# An antibody Fv against N-(5'-phosphoribosyl)anthranilate isomerase

The binder covered a surface of short helical stretches, an exposed loop and the C-terminal end of N-(5'-phosphoribosyl)anthranilate isomerase, a tryptophan biosynthesis enzyme from Gammaproteobacteria. Every structure and effect on binding described here was a computational call, and nothing was measured.

Target sequence: MRSAAVAERACDAGADALGLVFYPHSSRAVSVSQAVEVIHATQALVTTVGLFVDPEVDEVMRVLDSCALDCLQFHGSESAAFCAQFGRPYIKAISMRPQVDVQALLQEHQNARAVLFDAWRPDAPGGTGDTFAWERIPVLHRPWILAGGLTSDNVAAAIHLVAPQAVDVSGGVENAAGDKDPGRLRAFIAAVRQADQRKHEDAAV

Starting heavy and light chains: VH: DVQLQESGPGLVKPSQSLSLTCSVTGYSIAGYHHWSWIRQFPGNKLEWMGYIFYGDITSFNPSLKSRFSITRDTSKNQFFLKLNSVTTEDTATYYCTRMRRYPPGKTFWGQGTSVTVSS VL: DIQLTQTTSSLSASLGDRVTISCRASQDINNALNWYQQKPDGTVKLLIYYASNLQSGVPSRFTASGSGRDYSLAISNLEQEDIATYFCQQIYLYPLTFGGGTKLEIK

The predicted pose of the binder on its target:
Amino acid sequence: MRSAAVAERACDAGADALGLVFYPHSSRAVSVSQAVEVIHATQALVTTVGLFVDPEVDEVMRVLDSCALDCLQFHGSESAAFCAQFGRPYIKAISMRPQVDVQALLQEHQNARAVLFDAWRPDAPGGTGDTFAWERIPVLHRPWILAGGLTSDNVAAAIHLVAPQAVDVSGGVENAAGDKDPGRLRAFIAAVRQADQRKHEDAAV
Amino acid sequence: DVQLQESGPGLVKPSQSLSLTCSVTGYSIAGYHHWSWIRQFPGNKLEWMGYIFYGDITSFNPSLKSRFSITRDTSKNQFFLKLNSVTTEDTATYYCTRMRRYPPGKTFWGQGTSVTVSS
Amino acid sequence: DIQLTQTTSSLSASLGDRVTISCRASQDINNALNWYQQKPDGTVKLLIYYASNLQSGVPSRFTASGSGRDYSLAISNLEQEDIATYFCQQIYLYPLTFGGGTKLEIK
Repeated sequence: MRSAAVAERACDAGADALGLVFYPHSSRAVSVSQAVEVIHATQALVTTVGLFVDPEVDEVMRVLDSCALDCLQFHGSESAAFCAQFGRPYIKAISMRPQVDVQALLQEHQNARAVLFDAWRPDAPGGTGDTFAWERIPVLHRPWILAGGLTSDNVAAAIHLVAPQAVDVSGGVENAAGDKDPGRLRAFIAAVRQADQRKHEDAAV
Repeated sequence: DVQLQESGPGLVKPSQSLSLTCSVTGYSIAGYHHWSWIRQFPGNKLEWMGYIFYGDITSFNPSLKSRFSITRDTSKNQFFLKLNSVTTEDTATYYCTRMRRYPPGKTFWGQGTSVTVSS
Repeated sequence: DIQLTQTTSSLSASLGDRVTISCRASQDINNALNWYQQKPDGTVKLLIYYASNLQSGVPSRFTASGSGRDYSLAISNLEQEDIATYFCQQIYLYPLTFGGGTKLEIK
């Protein structure tokens, strides 16, 4: 999110949380002043999440001194000790690359508020690659988030296949310029809510 | 009640392809359940072979490599197994099932069909 | 692949007895384990899902417990209809896998 108007539209569409990217090499990165504007436009009950990739301690502290973030999210190789030091709940993102030891990361980050699985893209041959990425996620009894490649067209299948507690979307609701499209945001959120309803109904039979 | 019934040849020659049909009554296969194939070898060992899911999403046991596929015909409420290049090690009883991993719904198994691979 | 070991392949007991069938996973499977009953005629029925939850229509003399890598199914007040082979199945990670089975006979 880069502007107050875009943040306001996401909240109006029913988003539960907004991510602000503080990794300077990302095309989605925001400055601290942009982040303050986005946070001011955010409804009080929408969670604000600051996203970082292998940051320095001082970088995180500067952001926290200036921005009212509810939660931190770490996408790099950060240790549990590093993530925990800032006095905020944190989300640990796990990239689902083939070599990643998911069990070790789950154990190391057992005190994270949630784990986020960034489903590594399968351009794999054989026609089952997308679902294989999602199927590499084990059964969890702790809070977790599914991310990576989600759209309004595929999110219902993902919810029914792996039953995440929450879903995360970025590119799947962006227009060609990289800005969040309000219509796509509403379609995505509607698809999520409909899938949750049908999931409960199907379980009963 | 949901019922599943396997059908197909009981004898297949080595190197040929095995094709089986699962006919389902009482529930649509187009929904959000795992329509699965499981086989039981002589000696009672069970092997999960794979499933077909909503949107024709499939997942297969790596042990079957590229020999195995599952397809479906929702208008006939049937799903299908194809196993290529069979050997005598593929001799088993084949079951079709309705399964659901999250949340688990009622699980249904067919009666099983015996398939022998021999000359 | 996650291996499930049922160390007892065959079990003999008397009517009215209580028996326990064990299943050990090669890794922690976080209670993602089912129990199935296969009757001698080949029919298969789900008994227990997610380690301890009794499936609708299954008699309450079937119970199950466990966590981590170690799981068990208990059958109390054994009846003639309990003659079957019992399989555990993990649903923690694909490919889904089964234990080798425990055949229960009534003396």

Residues are numbered sequentially along each chain, without an antibody numbering scheme. Each candidate was built on, and compared with, the best design so far, called the template.

## Candidate 1

Phenylalanine went in place of heavy Arg101 (CDR-H3), which lay against target Val139, and lysine in place of light Leu93 (CDR-L3), which lay against target Pro138. Relative to the template, predicted binding was far worse. No reliable complex emerged. A charged lysine may have suited the nonpolar proline ring poorly, though losing the arginine could have mattered as much.

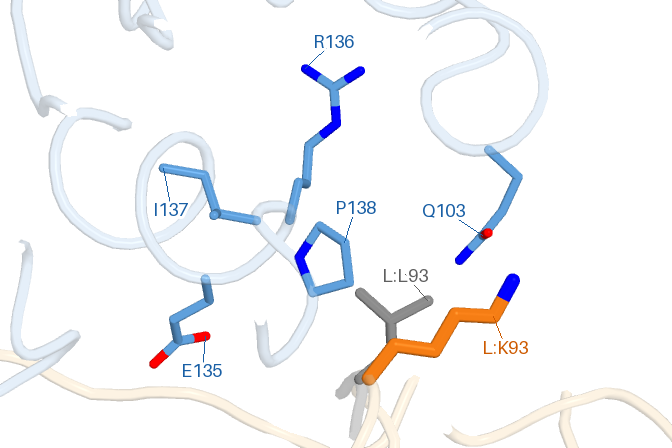
Lysine (orange) in place of light Leu93 (gray), with target residues including Arg136 and Pro138 in blue. Each close-up shows one of several predicted models, with close polar atoms joined by dashes; some don't hold up in repeat predictions, and the text doesn't count them.

## Candidate 2

Arginine in place of light Ile91, which grazed target Val139, came with aspartate in place of light Tyr92. That tyrosine hydrogen-bonded to target Gln103, packed against it, Pro138 and Val139, and paired backbone to backbone with Val139. Given these substitutions, the Fv was expected to bind far worse. Its placement became uncertain, plausibly because charges had arrived at a greasy patch and aspartate lacked the ring's reach.

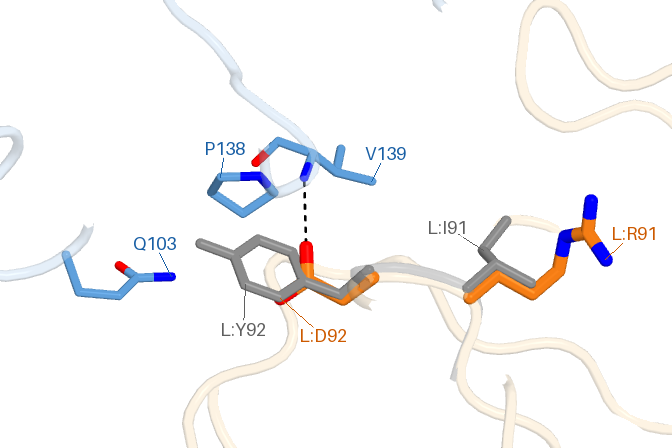
Aspartate for light Tyr92 and arginine for light Ile91, near target Gln103, Pro138 and Val139.

## Candidate 3

Valine replaced light Asn30 (CDR-L1), which hydrogen-bonded to target His141 and the Val139 backbone, while arginine replaced light Tyr94, which rested on target Glu135. Predicted binding dropped steeply, leaving no trustworthy pose. Arginine beside glutamate looked attractive on paper, but any benefit may have been outweighed by losing the ring or the asparagine's polar side chain.

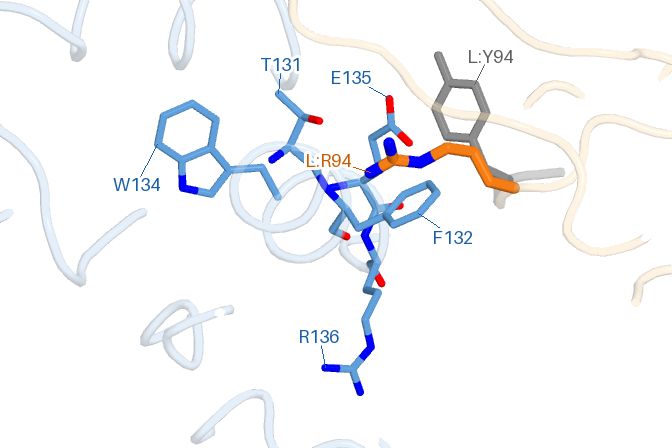
Arginine for light Tyr94, laid onto the template's pose near target Trp134, Glu135 and Arg136.

## Candidate 4

This candidate had tryptophan in place of heavy Phe53 (CDR-H2), which packed against target His160 and Leu161, and phenylalanine in place of heavy Tyr102, which contacted target Val139 and Ala163. The computed comparison came out far worse, with no dependable docking. The larger indole may have crowded the helix, or the hydroxyl may have been missed; the pair could not be separated.

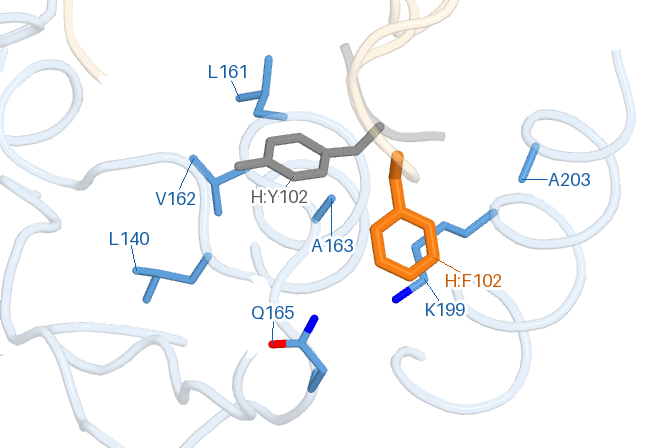
Phenylalanine for heavy Tyr102, near target Leu161, Val162, Ala163 and Lys199.

## Candidate 5

Leucine went in place of heavy Ile57, which touched target Thr131, and phenylalanine in place of light Tyr94, which lay on target Glu135. With these, the Fv was predicted to bind better, and it became the template. The leucine only brushed target Ala124, Pro125, Gly126 and Phe132, while the phenylalanine stayed on Glu135. That suggested the hydroxyl was dispensable, but the contacts did not explain the gain.

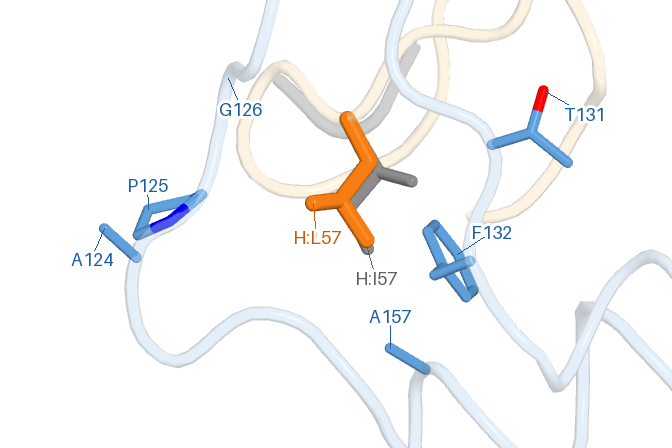
Leucine for heavy Ile57, near target Ala124, Pro125, Gly126, Thr131 and Phe132.

## Candidate 6

In CDR-H3, lysine replaced heavy Arg100, which hydrogen-bonded to the backbone of target Lys199, and phenylalanine replaced heavy Lys106, which leaned on target Val205. Modelled binding fell sharply, and the Fv found no convincing position. Val205 ended the target chain, so a positive side chain may have suited that spot better than a ring.

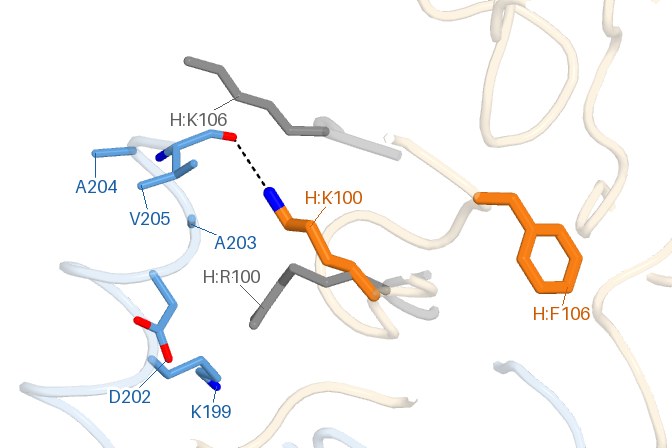
Lysine for heavy Arg100 and phenylalanine for heavy Lys106, near target Lys199, Asp202 and Val205.

## Candidate 7

Glutamine took the place of heavy Phe60, which contacted target Gly129, and arginine that of light Tyr50 (CDR-L2), which skimmed target Val139 and His141. Against the template, the prediction was equivalent, so neither was kept. The glutamine made no lasting contact and the arginine skimmed the same residues, suggesting that both positions were peripheral in this template.

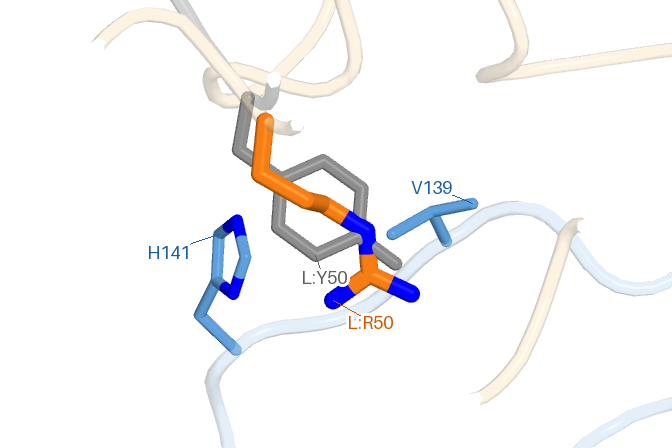
Arginine for light Tyr50, beside target Val139 and His141.

## Candidate 8

Histidine replaced heavy Tyr54, which just reached target Ala157, and alanine replaced heavy Thr58, which hydrogen-bonded to the backbone of target Gly127. So changed, the Fv was expected to bind about the same, and the template stood. The histidine had no persistent partner, and the alanine lightly touched target Gly129 and Asp130. The lost hydrogen bond was probably worth little, as exposed ones often are.

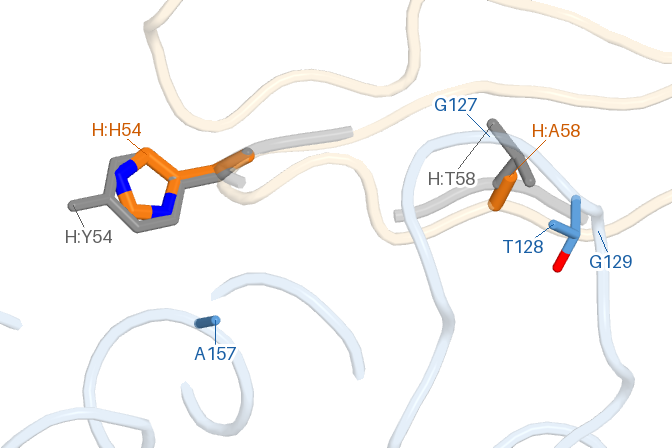
Alanine for heavy Thr58 and histidine for heavy Tyr54, near target Gly127, Gly129 and Ala157.

## Candidate 9

Arginine went in place of heavy Lys106, on target Val205, and serine in place of light Asn30, which bonded to target Val139 and His141. Predicted binding stayed level, and neither was adopted. The arginine preserved both the charge and the Val205 contact. The serine kept only its backbone hydrogen bond to His141, implying that the asparagine side chain was not essential.

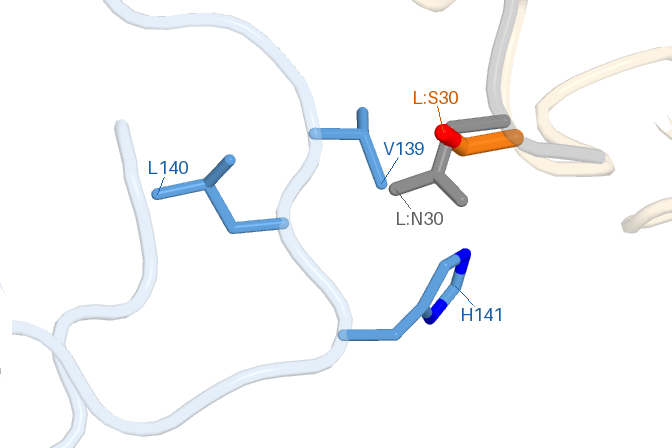
Serine for light Asn30, beside target Val139, Leu140 and His141.

## Candidate 10

Tyrosine replaced heavy Arg100, which bonded to the target Lys199 backbone, and methionine replaced heavy Lys106, next to target Val205. This pair was computed to be far worse than the template and gave no credible pose. As in candidate 6, position 106 had lost its charge, a plausible common cause, although position 100 had also changed both times.

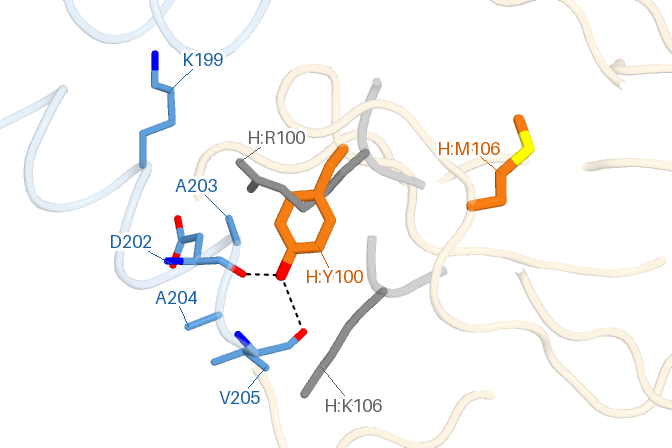
Tyrosine for heavy Arg100 and methionine for heavy Lys106, near target Lys199, Asp202 and Val205.

## Candidate 11

Serine went in place of heavy Tyr32 (CDR-H1), which packed against target Ala156, His160 and Arg198, and tyrosine returned in place of light Phe94, on target Glu135. Given both, the Fv was predicted to bind far worse and could not be placed reliably. Since the starting design had docked with light Tyr94, suspicion fell mainly on the serine, probably too small to bridge the two target helices.

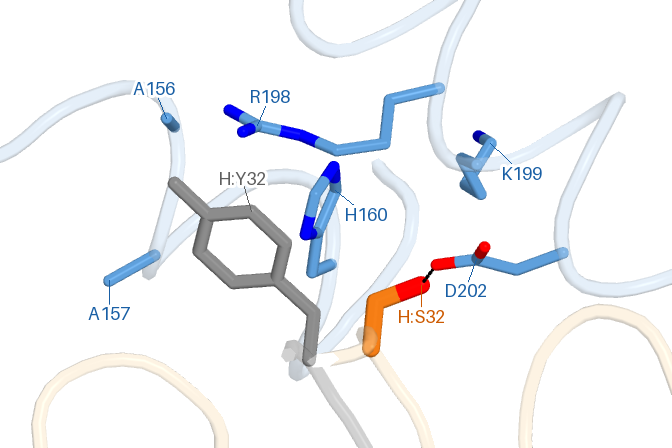
Serine for heavy Tyr32, near target Ala156, His160 and Arg198.

## Candidate 12

Valine replaced heavy Arg100, with its bond to the target Lys199 backbone, and phenylalanine replaced heavy Gly105, which had no regular contact. Modelled binding rose, and this became the template.

The valine made no stable contact, whereas the new ring settled on target Val139. Heavy Arg101 gained packing and a backbone hydrogen bond at target Leu161, which heavy Leu57 also reached. Heavy Tyr102 left target Val139 and Val162, and light Asn30 lost its backbone bond to target His141. CDR-H3 had apparently rearranged, perhaps profiting from nonpolar cover on Val139, and Arg100 had proved replaceable in this pairing.

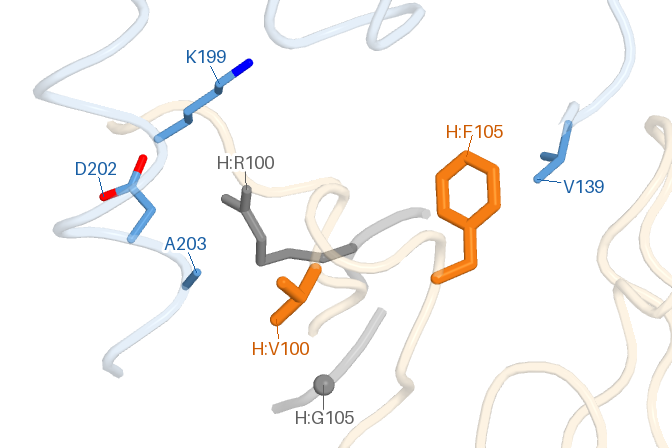
Valine for heavy Arg100 and phenylalanine for heavy Gly105, near target Val139 and Lys199.

## Candidate 13

Isoleucine replaced heavy Tyr27, which hydrogen-bonded to target Asp202 and packed against Val205, while serine replaced light Leu93, on target Pro138. Compared with the template, the predicted result was far worse. The isoleucine scarcely reached Val205, the serine held no contact, and heavy Arg101 stopped packing against target Leu161. Both replacements seemed too short, and isoleucine had no hydroxyl to offer the aspartate.

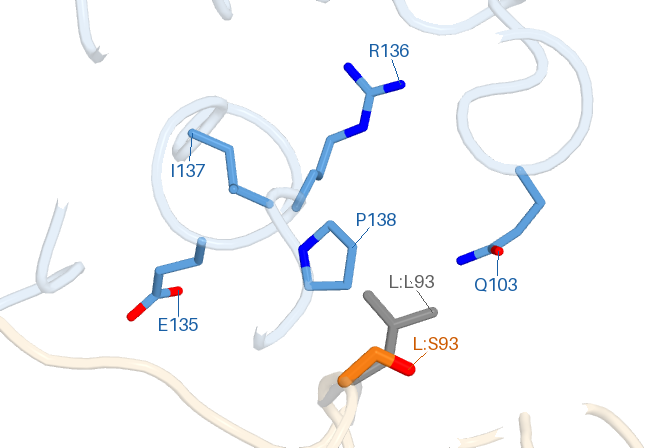
Serine for light Leu93, near target Arg136, Ile137 and Pro138.

## Candidate 14

Phenylalanine went in place of heavy His34, which contacted target Leu161, and leucine in place of heavy Tyr51, which also touched Leu161 and hydrogen-bonded to target Glu135. With this pair the Fv was expected to bind better, and it took over as the template.

The phenylalanine stayed on Leu161, and the leucine packed against target Trp134. Heavy Ser59 gained packing on Trp134 and Glu135, and heavy His33 bonded to the target Asp202 backbone. A more hydrophobic lining around Trp134 and Leu161 probably outweighed the lost hydrogen bond, though neither substitution was tested alone.

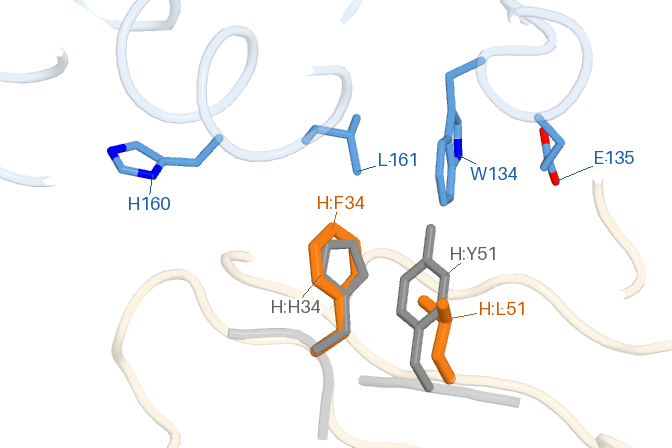
Phenylalanine for heavy His34 and leucine for heavy Tyr51, near target Trp134, Glu135 and Leu161.

## Candidate 15

Leucine replaced heavy Tyr54, by then packed against target Ala157, and phenylalanine replaced light Leu93, which lay on target Arg136 and Pro138. Computed binding dropped a long way. Both new residues kept those contacts, and the ring added target Ile137. However, heavy Tyr32 lost target Ala157, and heavy Arg101 lost its packing on target Leu161 and its bond to the Val162 backbone. The substitutions may have nudged the whole Fv off its seat.

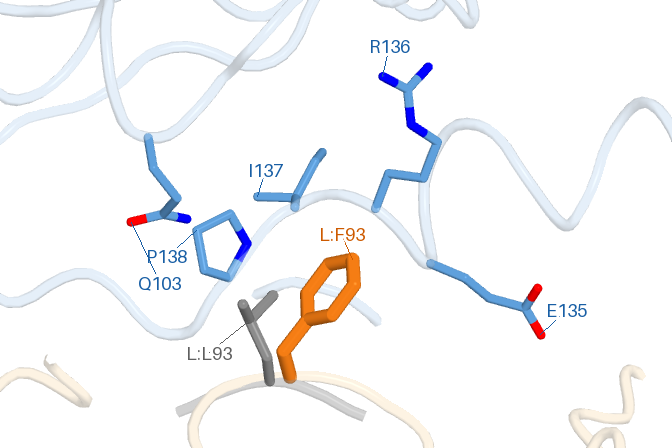
Phenylalanine for light Leu93, near target Arg136, Ile137 and Pro138.

## Candidate 16

Serine replaced heavy Gly31, which grazed target Arg198, and tryptophan replaced light Phe94, which packed against target Trp134 and Glu135. The two designs were predicted to be equivalent, so the template remained. The serine found no regular partner, and the indole kept the same neighbours. Heavy Tyr102 gained target His160, but heavy His33 lost its bond to target Asp202 and heavy Ser59 its packing on Glu135. The larger ring seemed tolerated without adding anything.

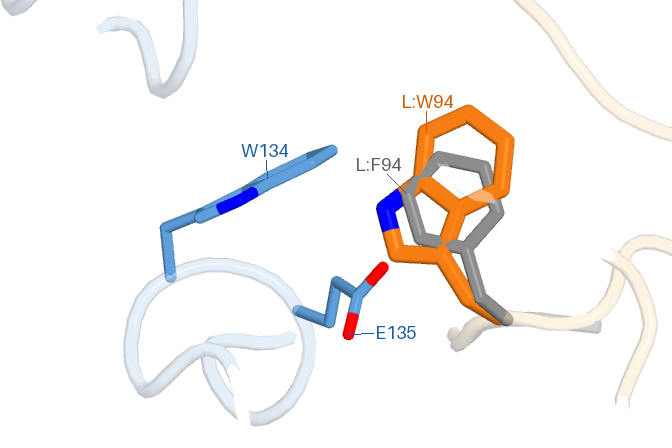
Tryptophan for light Phe94, beside target Trp134 and Glu135.

## Candidate 17

Proline went in place of heavy Phe34, on target Leu161, and methionine in place of light Leu93, on target Arg136 and Pro138. Given these, the Fv was predicted to bind far worse, and no secure pose was found. Proline may have distorted the base of CDR-H1 while uncovering Leu161, and flexible methionine may have fitted less snugly than leucine.

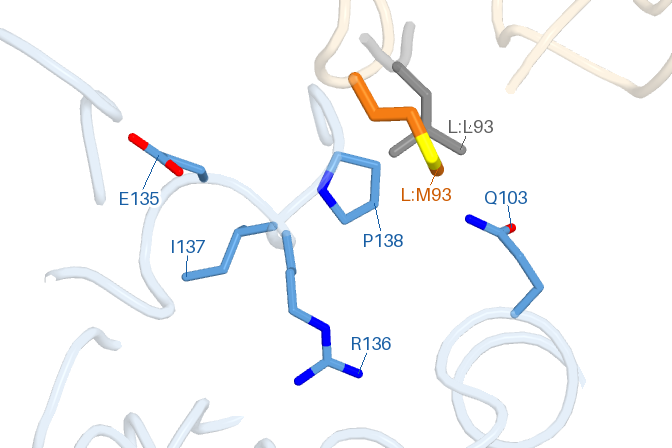
Methionine for light Leu93, near target Arg136, Ile137 and Pro138.

## The best design

Candidate 14 was the best overall, predicted to bind far better than the start, with moderate confidence in its interface. It carried heavy Phe34, Leu51, Leu57, Val100 and Phe105, together with light Phe94.

Final sequences: VH: DVQLQESGPGLVKPSQSLSLTCSVTGYSIAGYHFWSWIRQFPGNKLEWMGLIFYGDLTSFNPSLKSRFSITRDTSKNQFFLKLNSVTTEDTATYYCTRMVRYPPFKTFWGQGTSVTVSS VL: DIQLTQTTSSLSASLGDRVTISCRASQDINNALNWYQQKPDGTVKLLIYYASNLQSGVPSRFTASGSGRDYSLAISNLEQEDIATYFCQQIYLFPLTFGGGTKLEIK

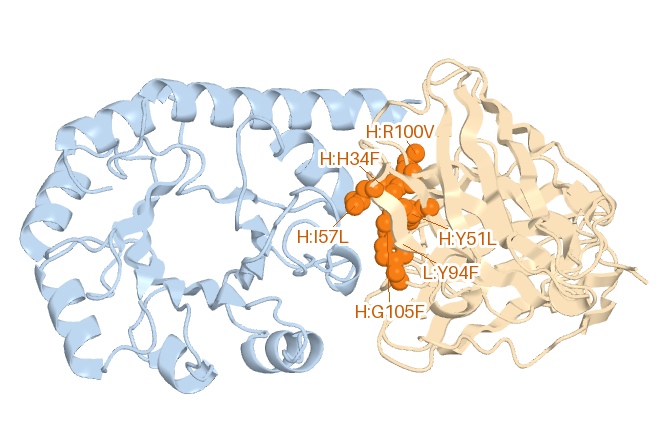
The final complex, with the target pale blue, the binder pale orange and the substituted side chains as orange spheres.

## What this target wants

The predictions favored hydrophobic cover over target Trp134 and Leu161, supplied by heavy Phe34, Leu51, Phe53 and Leu57 and by phenylalanine or tryptophan at light 94. At the target's Pro138–Val139 loop, they favored rings at heavy 105 and light 92, with leucine at light 93.

Around these patches, the preferred side chains combined packing with hydrogen bonding or reach. Heavy Tyr32 spanned target His160 and Arg198, heavy Tyr27 bonded to target Asp202, and light Tyr92 to target Gln103. Heavy Arg101 and Tyr102 bonded to the target backbone at Val162 and Ile159, respectively, and heavy Ser59 to target Glu135. Lysine or arginine appeared preferable at heavy 106.

The predictions argued against new charges at light 91 to 94, smaller residues at heavy 27 and 32, tryptophan at heavy 53, proline at heavy 34, and every replacement tried for light Leu93. Because substitutions always came in pairs, each of these preferences remained an inference.